# Substitutions in a minibinder against taurine dioxygenase

Target, taurine dioxygenase from Balneolaceae: MEPNNPLIERQLIVDLLYGDENYMKEFAEASVDSFTEFQQHFKEALIKNDEIKLRNAGHKIKPVAQMMNLYHIVEMYEKSKDLIGTNNRDEIKQLIREMDTYCGKLLVELKEFI

Starting minibinder, 83 residues: EEEEEEKESKRVLPFLKIFERAFRRQSRKGKKISKAHIFAAKDVAEYFEDFAKDDDNGDDEGEDFIEEISEFIEVIDELAKNN

Co-folded model of the target and the binder:
Amino acid sequence: MEPNNPLIERQLIVDLLYGDENYMKEFAEASVDSFTEFQQHFKEALIKNDEIKLRNAGHKIKPVAQMMNLYHIVEMYEKSKDLIGTNNRDEIKQLIREMDTYCGKLLVELKEFI
Amino acid sequence: EEEEEEKESKRVLPFLKIFERAFRRQSRKGKKISKAHIFAAKDVAEYFEDFAKDDDNGDDEGEDFIEEISEFIEVIDELAKNN
Repeated sequence: MEPNNPLIERQLIVDLLYGDENYMKEFAEASVDSFTEFQQHFKEALIKNDEIKLRNAGHKIKPVAQMMNLYHIVEMYEKSKDLIGTNNRDEIKQLIREMDTYCGKLLVELKEFI
Repeated sequence: EEEEEEKESKRVLPFLKIFERAFRRQSRKGKKISKAHIFAAKDVAEYFEDFAKDDDNGDDEGEDFIEEISEFIEVIDELAKNN
């Protein structure tokens, strides 16, 4: 896989919003807010073993992620539900780092639309 | 009060409003809205509806949210008929 492959398929968003730059900017801004909140809540929930917070964060982000074909973040969220509250501390730490790396790249890409 | 408005802007309405405005702009230009986009918008709305039902254990907030999603679907259906 090319190291320069973006997470976001720009043409998908362009097609959904008929190439309207203002709507694309609004969509990107709303997405930045959603993924920023998710990144924080996902990490906090796993650290504190807060299953309710994890579920709320996932339910809020899944439709947004699926709308953008961001399946890897959904996979990581689903894996977290299996790990939360277990003694698999190394796997939980690894998942948090993986999510942080993913969201960091995603947020950079979203902000380029703005 | 402010919480209701904030929930609308944070949960559903930013994305649904963006889609609605884009579809209405296409309609005003006399252009057809693609069936794929109509279907996608309904899928997104239904997904948010499921999100609200799953998150809401009988909360009045969830009922208002579901009603707003249903209204959005009706708007999309109307735009499709005029397509």

The target's site was mostly helical. Its Leu16, Leu17, Phe27, Pro63, Val64 and Met67 offered nonpolar surface, alongside the rings of Tyr18, Tyr23 and His59, the hydroxyls of Ser31 and Ser34, and acidic Asp20 and Glu26. The binder faced it with helices 2 and 3.

Every structure and binding outcome here was predicted by computation, not measured. Below, residues belong to the binder unless marked as the target's.

## Mutant 1: p.Tyr47Asp and p.Asp55Ala

Tyr47 in helix 3 lay against target Pro63 and Gln66, while loop residue Asp55 grazed target Arg55. With aspartate and alanine there, predicted binding was essentially unchanged, and the starting design stayed. The mutant could not be placed reliably, so contacts offered no explanation.

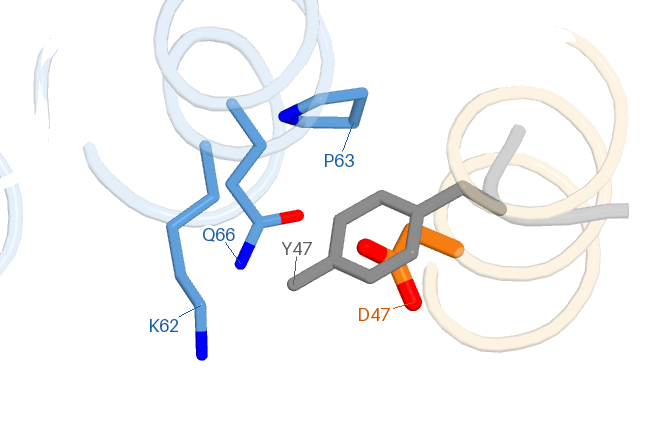
p.Tyr47Asp near target Lys62, Pro63 and Gln66, with the old side chain gray, the new orange and target residues blue. In every panel, a dashed line is a polar contact in that particular model; the discussion ignores those that don't recur across predictions.

## Mutant 2: p.Gln26Arg and p.Ala41Ser

Gln26 in helix 2 touched target Tyr18; Ala41 in helix 3 had no consistent target partner. Predicted binding was reduced. The binding geometry was uncertain, leaving the cause open.

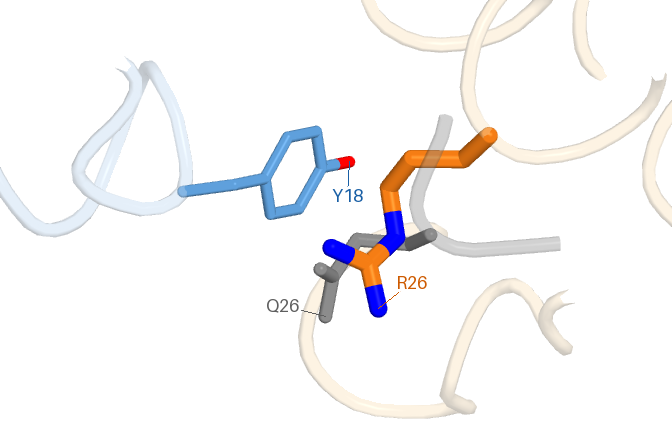
p.Gln26Arg beside target Tyr18.

## Mutant 3: p.Arg25Lys and p.Ser34Thr

Arg25 in helix 2 formed a salt bridge with target Asp20, and loop residue Ser34 brushed target Tyr18. The pair was predicted to be neutral. Lys25 kept the bridge and touched target Tyr23, though His37 lost its hydrogen bond to target Tyr18. Conserving the charge probably limited the disturbance.

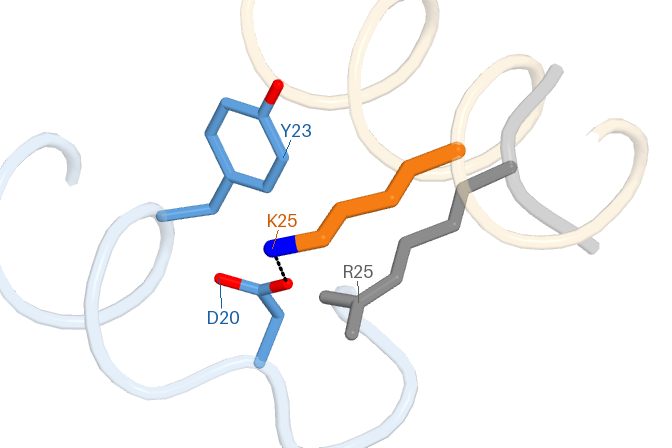
p.Arg25Lys with target Asp20 and Tyr23.

## Mutant 4: p.Ile18Asn and p.Phe19Leu

In helix 2, Ile18 contacted target Leu17, Glu26 and Phe27, and Phe19 covered target Leu16, Leu17 and Met67. Predicted binding was weaker. No dependable arrangement emerged, but polar asparagine may have suited this largely oily patch poorly.

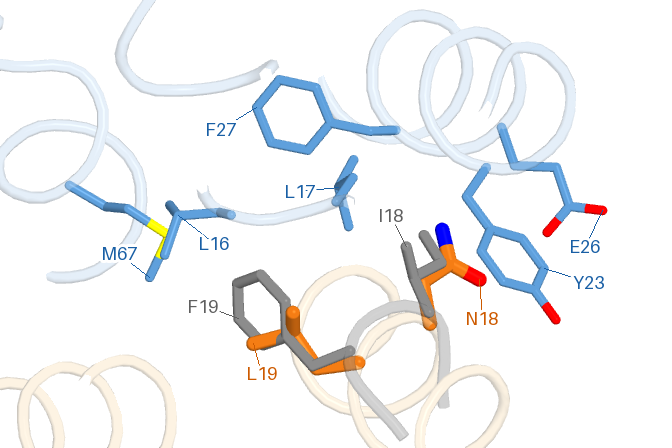
p.Ile18Asn and p.Phe19Leu among target Leu16, Leu17, Phe27 and Met67.

## Mutant 5: p.Phe15His, p.Phe19Val, p.Ala22Gln and p.Asp54Glu

In helix 2, Phe15 sat among target Phe27, Ala30, Ser31, Val64 and Met67; Phe19 covered its nonpolar patch; and Ala22 touched target Leu17, Tyr18 and Tyr23. Asp54 in helix 3 hydrogen-bonded to target His59. Predicted binding was improved, making this the best design so far.

The binder shifted. His15 retained most of the ring's packing and hydrogen-bonded to target Ser31, while Val19 met target Leu16 and Phe27. Gln22 added a hydrogen bond to the target's Leu17 backbone, and Glu54 formed salt bridges with target Arg55 and Lys81. Adding hydrogen bonds within a packed surface plausibly helped, though no substitution could be credited individually.

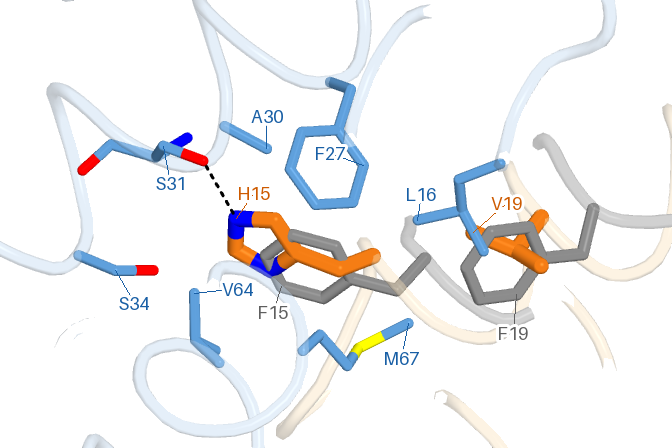
p.Phe15His and p.Phe19Val with target Leu16, Phe27, Ser31 and Val64.

## Mutant 6: p.Gln22Leu and p.Asp43Trp

Gln22 held its new backbone bond, and Asp43 in helix 3 touched target Gln66. These substitutions were predicted to be deleterious. Both preserved their local packing, but leucine's side chain cannot hydrogen-bond, so losing the bond to target Leu17 was a likely cause.

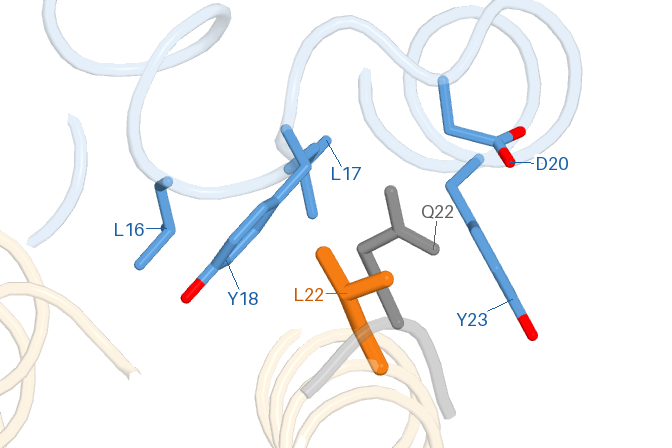
p.Gln22Leu beside target Leu17, Tyr18 and Tyr23.

## Mutant 7: p.Phe23Thr and p.Val44Ile

Phe23 in helix 2 rested on target Tyr18, and Val44 in helix 3 on target Met67. Predicted binding was much stronger, and both substitutions were carried forward. Thr23 and Ile44 kept those partners, while Val19 gained target Leu17 and Ala36 gained target Leu16. Removing a bulky ring or adding a carbon at 44 may have let the helices settle more snugly.

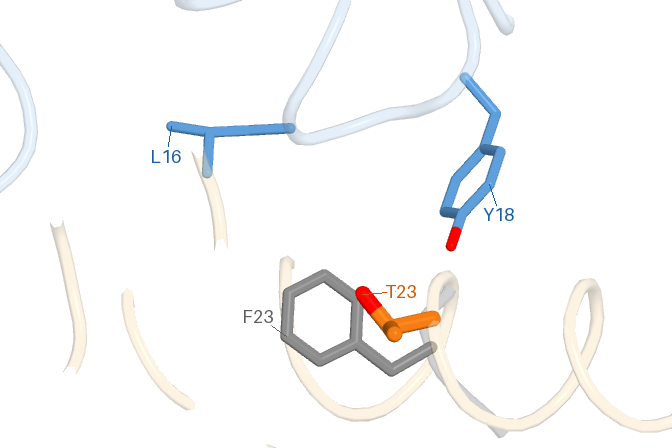
p.Phe23Thr near target Leu16 and Tyr18.

## Mutant 8: p.Ile18Thr, p.Arg25Leu, p.Phe51Trp and p.Phe65Val

Ile18 touched target Glu26 and Phe27, Arg25 hydrogen-bonded to target Tyr23, and Phe51 (helix 3) and Phe65 (helix 4) contacted target His59. Predicted binding was about unchanged, so none was kept. Thr18 hydrogen-bonded to target Glu26 and Trp51 to target His59, perhaps offsetting the faint contacts of Leu25 and Val65.

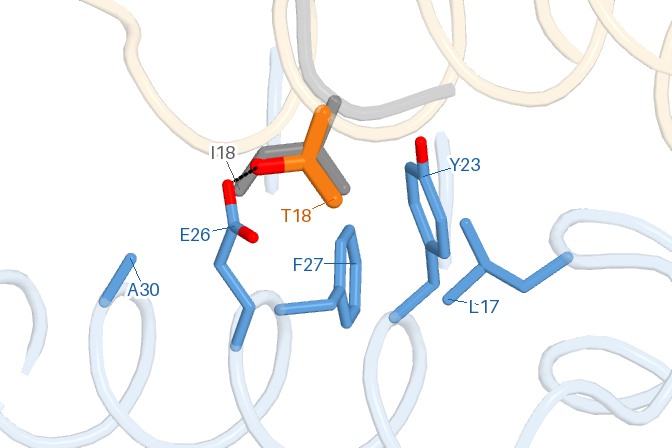
p.Ile18Thr with target Tyr23, Glu26 and Phe27.

## Mutant 9: p.Phe51Tyr and p.Asp55Asn

Phe51 leaned on target His59; Asp55 now lacked a steady partner. The mutant was predicted to be neutral and was set aside. Tyr51 preserved the ring contact and Asn55 hydrogen-bonded to the same histidine, possibly balancing Ile44's lost contact with target Met67.

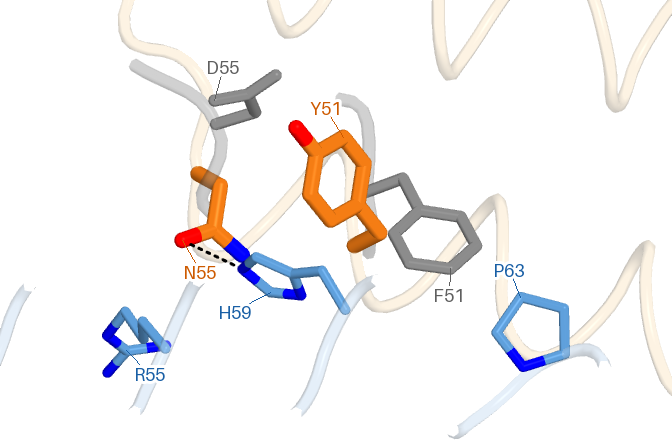
p.Phe51Tyr and p.Asp55Asn near target Arg55, His59 and Pro63.

## Mutant 10: p.His15Lys, p.Ile33Leu, p.Glu54Lys and p.Asp55Gln

His15 occupied the pocket around target Ser31, and Glu54 paired with target Lys81. In the loops, Ile33 skimmed target Tyr18 and Asp55 was unengaged. Predicted binding was greatly reduced, with no reliable placement. Lys15 may have put charge into a partly nonpolar pocket, and Lys54 could have repelled target Lys81.

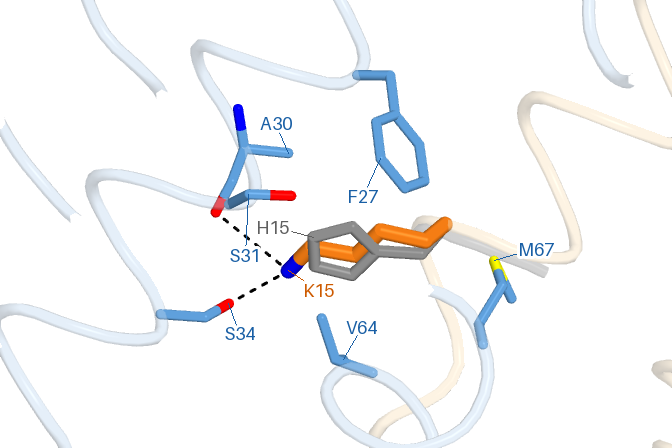
p.His15Lys among target Phe27, Ala30, Ser31 and Val64.

## Mutant 11: p.Ala40Gly and p.Asp43His

In helix 3, Ala40 touched target Met67, and Asp43 grazed target Gln66, Asn69 and Tyr71. Predicted binding was effectively unchanged, and neither substitution was retained. Gly40 lost its contact and His43 remained peripheral, suggesting that these positions contributed little.

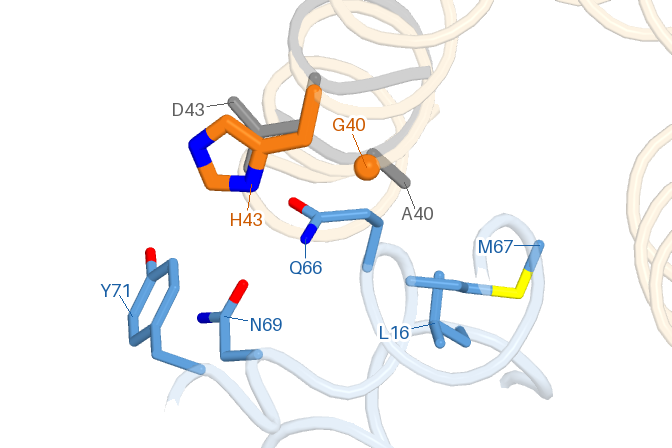
p.Asp43His and p.Ala40Gly near target Gln66, Met67 and Asn69.

## Mutant 12: p.Gln22Tyr, p.Ala36Leu, p.Glu54Asp and p.Phe65Leu

Gln22 bonded to target Leu17, Ala36 (helix 3) touched target Leu16, Glu54 paired with target Lys81, and Phe65 met target His59. Predicted binding was far weaker. Tyr22 lay against target Tyr18, Asp20 and Tyr23 without the backbone bond, and the other three disengaged. The losses probably accumulated.

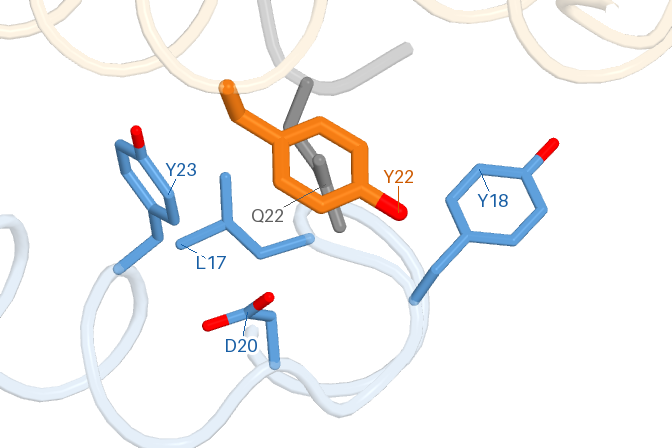
p.Gln22Tyr with target Leu17, Tyr18, Asp20 and Tyr23.

## Mutant 13: p.Ile18Met, p.Gln22Glu, p.Tyr47Asp and p.Phe72Met

Ile18 contacted target Glu26 and Phe27, Gln22 bonded to target Leu17, Tyr47 touched target Lys62 and Gln66, and Phe72 (helix 4) met target Met67. The combination was predicted to be strongly deleterious. Met18 kept its partners, but Glu22 lost the backbone bond and brought negative charge near target Asp20, while Val19 and Met72 lost packing. These costs apparently outweighed Asp47's new salt bridge with target Lys62.

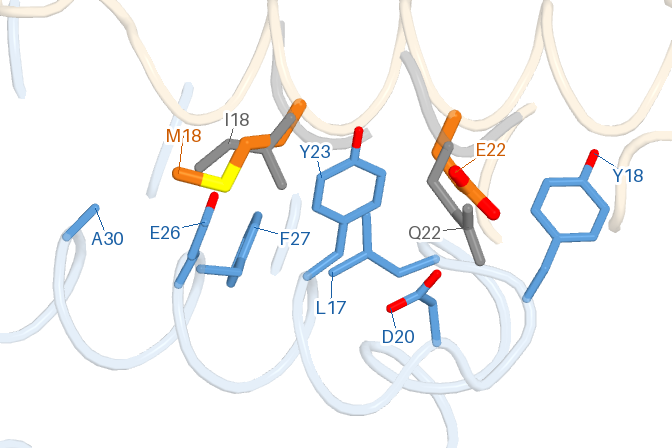
p.Gln22Glu and p.Ile18Met near target Leu17, Asp20, Glu26 and Phe27.

## Mutant 14: p.Ser27Phe and p.Glu54Leu

Ser27 in helix 2 made no lasting target contact, and Glu54 formed its salt bridge with target Lys81. Predicted binding was improved, and this became the best design so far. Neither new side chain steadily touched the target. His15 switched its hydrogen bonds to target Ala30 and Ser34, but that also happened in mutant 11, so the contacts did not explain the gain.

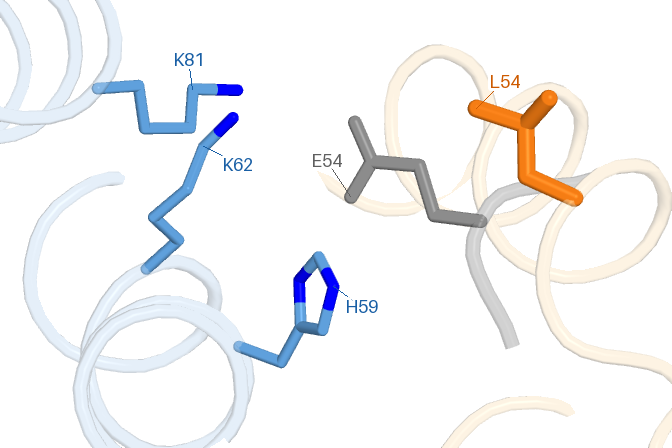
p.Glu54Leu with target His59, Lys62 and Lys81.

## Mutant 15: p.Gln22Ala and p.His37Gln

Gln22 and His37 (helix 3) hydrogen-bonded to the target backbone at Leu17 and Leu16, respectively. Replacing them reduced predicted binding. Gln37 kept its bond and added another to target Tyr18, whereas Ala22 lost target Leu17 altogether, making it the likelier cause.

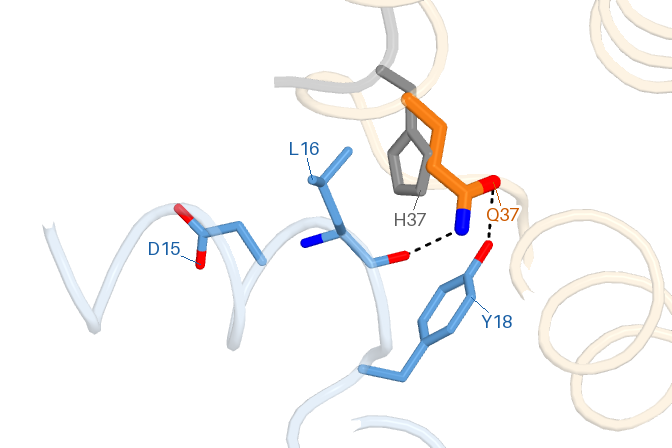
p.His37Gln beside target Asp15, Leu16 and Tyr18.

## Mutant 16: p.His15Leu and p.Ile18Thr

His15 hydrogen-bonded to target Ala30 and Ser34; Ile18 lay against target Glu26 and Phe27. Predicted binding was much weaker. Leu15 occupied the pocket without hydrogen bonds, and Thr18 made only glancing contacts. Because mutant 8 had tolerated Thr18, albeit in another background, suspicion fell mainly on losing histidine.

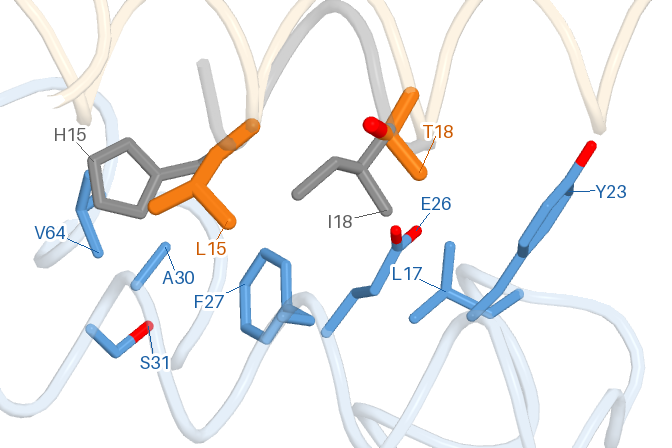
p.His15Leu and p.Ile18Thr among target Glu26, Phe27, Ala30 and Ser31.

## Mutant 17: p.His15Leu and p.Gln22Ala

His15 and Gln22 tied helix 2 to the target backbone at Ala30 and Leu17. Exchanging both was predicted to be highly deleterious. The binder's position became uncertain, plausibly because neither replacement could supply those bonds.

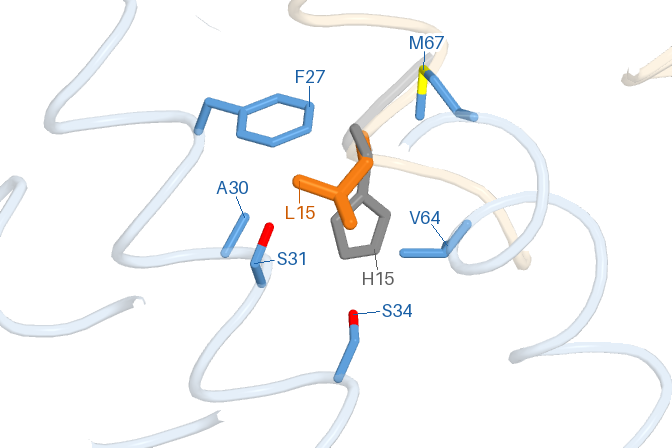
p.His15Leu with target Phe27, Ala30, Ser31 and Ser34.

## Mutant 18: p.Gln22Ser and p.Phe65Ala

Gln22 both bonded to and rested against target Leu17, while Phe65 covered target His59 and Pro63. Predicted binding was sharply reduced. Ser22 kept the hydrogen bond but lost that packing, Ala65 scarcely reached target His59, and Lys31 and Lys32 released target Tyr18. The bond alone apparently could not compensate for the missing bulk.

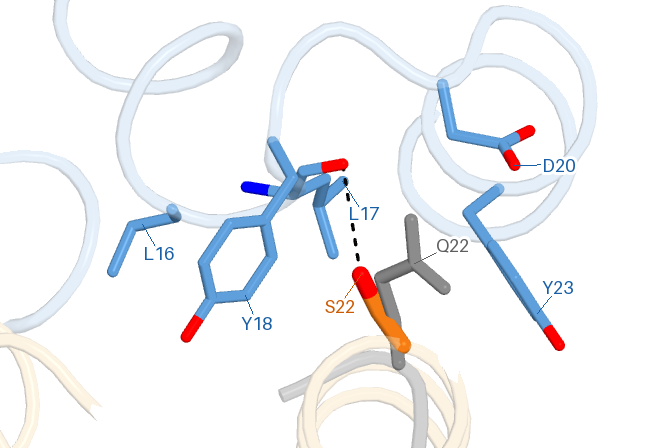
p.Gln22Ser near target Leu17, Tyr18 and Tyr23.

## The final design

Mutant 14 was best overall, with far stronger predicted binding than the start. It carried p.Phe15His, p.Phe19Val, p.Ala22Gln, p.Phe23Thr, p.Ser27Phe, p.Val44Ile and p.Asp54Leu.

Final sequence: EEEEEEKESKRVLPHLKIVERQTRRQFRKGKKISKAHIFAAKDIAEYFEDFAKLDDNGDDEGEDFIEEISEFIEVIDELAKNN

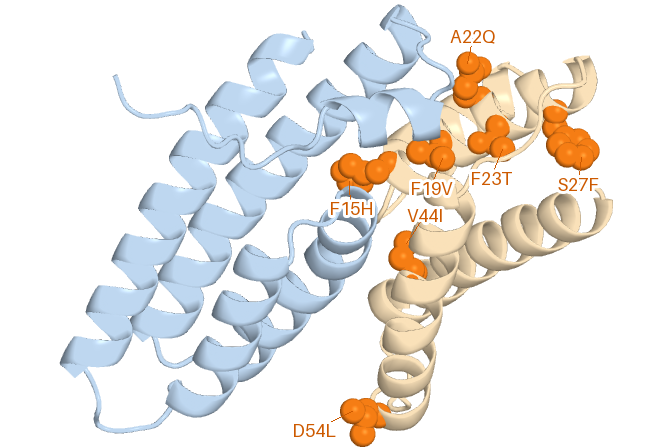
The final complex, with the target pale blue, the binder pale orange and side chains differing from the start as orange spheres.

## What this target wants from a binder

The predictions favored helix 2 side chains that both packed and hydrogen-bonded: histidine at 15, in the pocket by target Phe27, Ala30 and Ser34, and glutamine at 22, against target Leu17. Every mutant replacing either had weaker predicted binding, although each carried additional substitutions.

Around them, the favored design placed nonpolar Ile18, Val19, Ile44 and Phe72 across target Leu17, Phe27, Pro63 and Met67. Compact Thr23 and Ala36, with hydrogen-bonding His37, met target Leu16 and Tyr18, while aromatic rings at 47, 51 and 65 surrounded target His59. Positions 25, 40, 43, 51 and 55 tolerated some variation, and the salt bridge at 54 was dispensable.

The predictions argued against charged or purely nonpolar replacements for His15 and Gln22, including an acid near target Asp20, and against shrinking positions 22 and 65 together.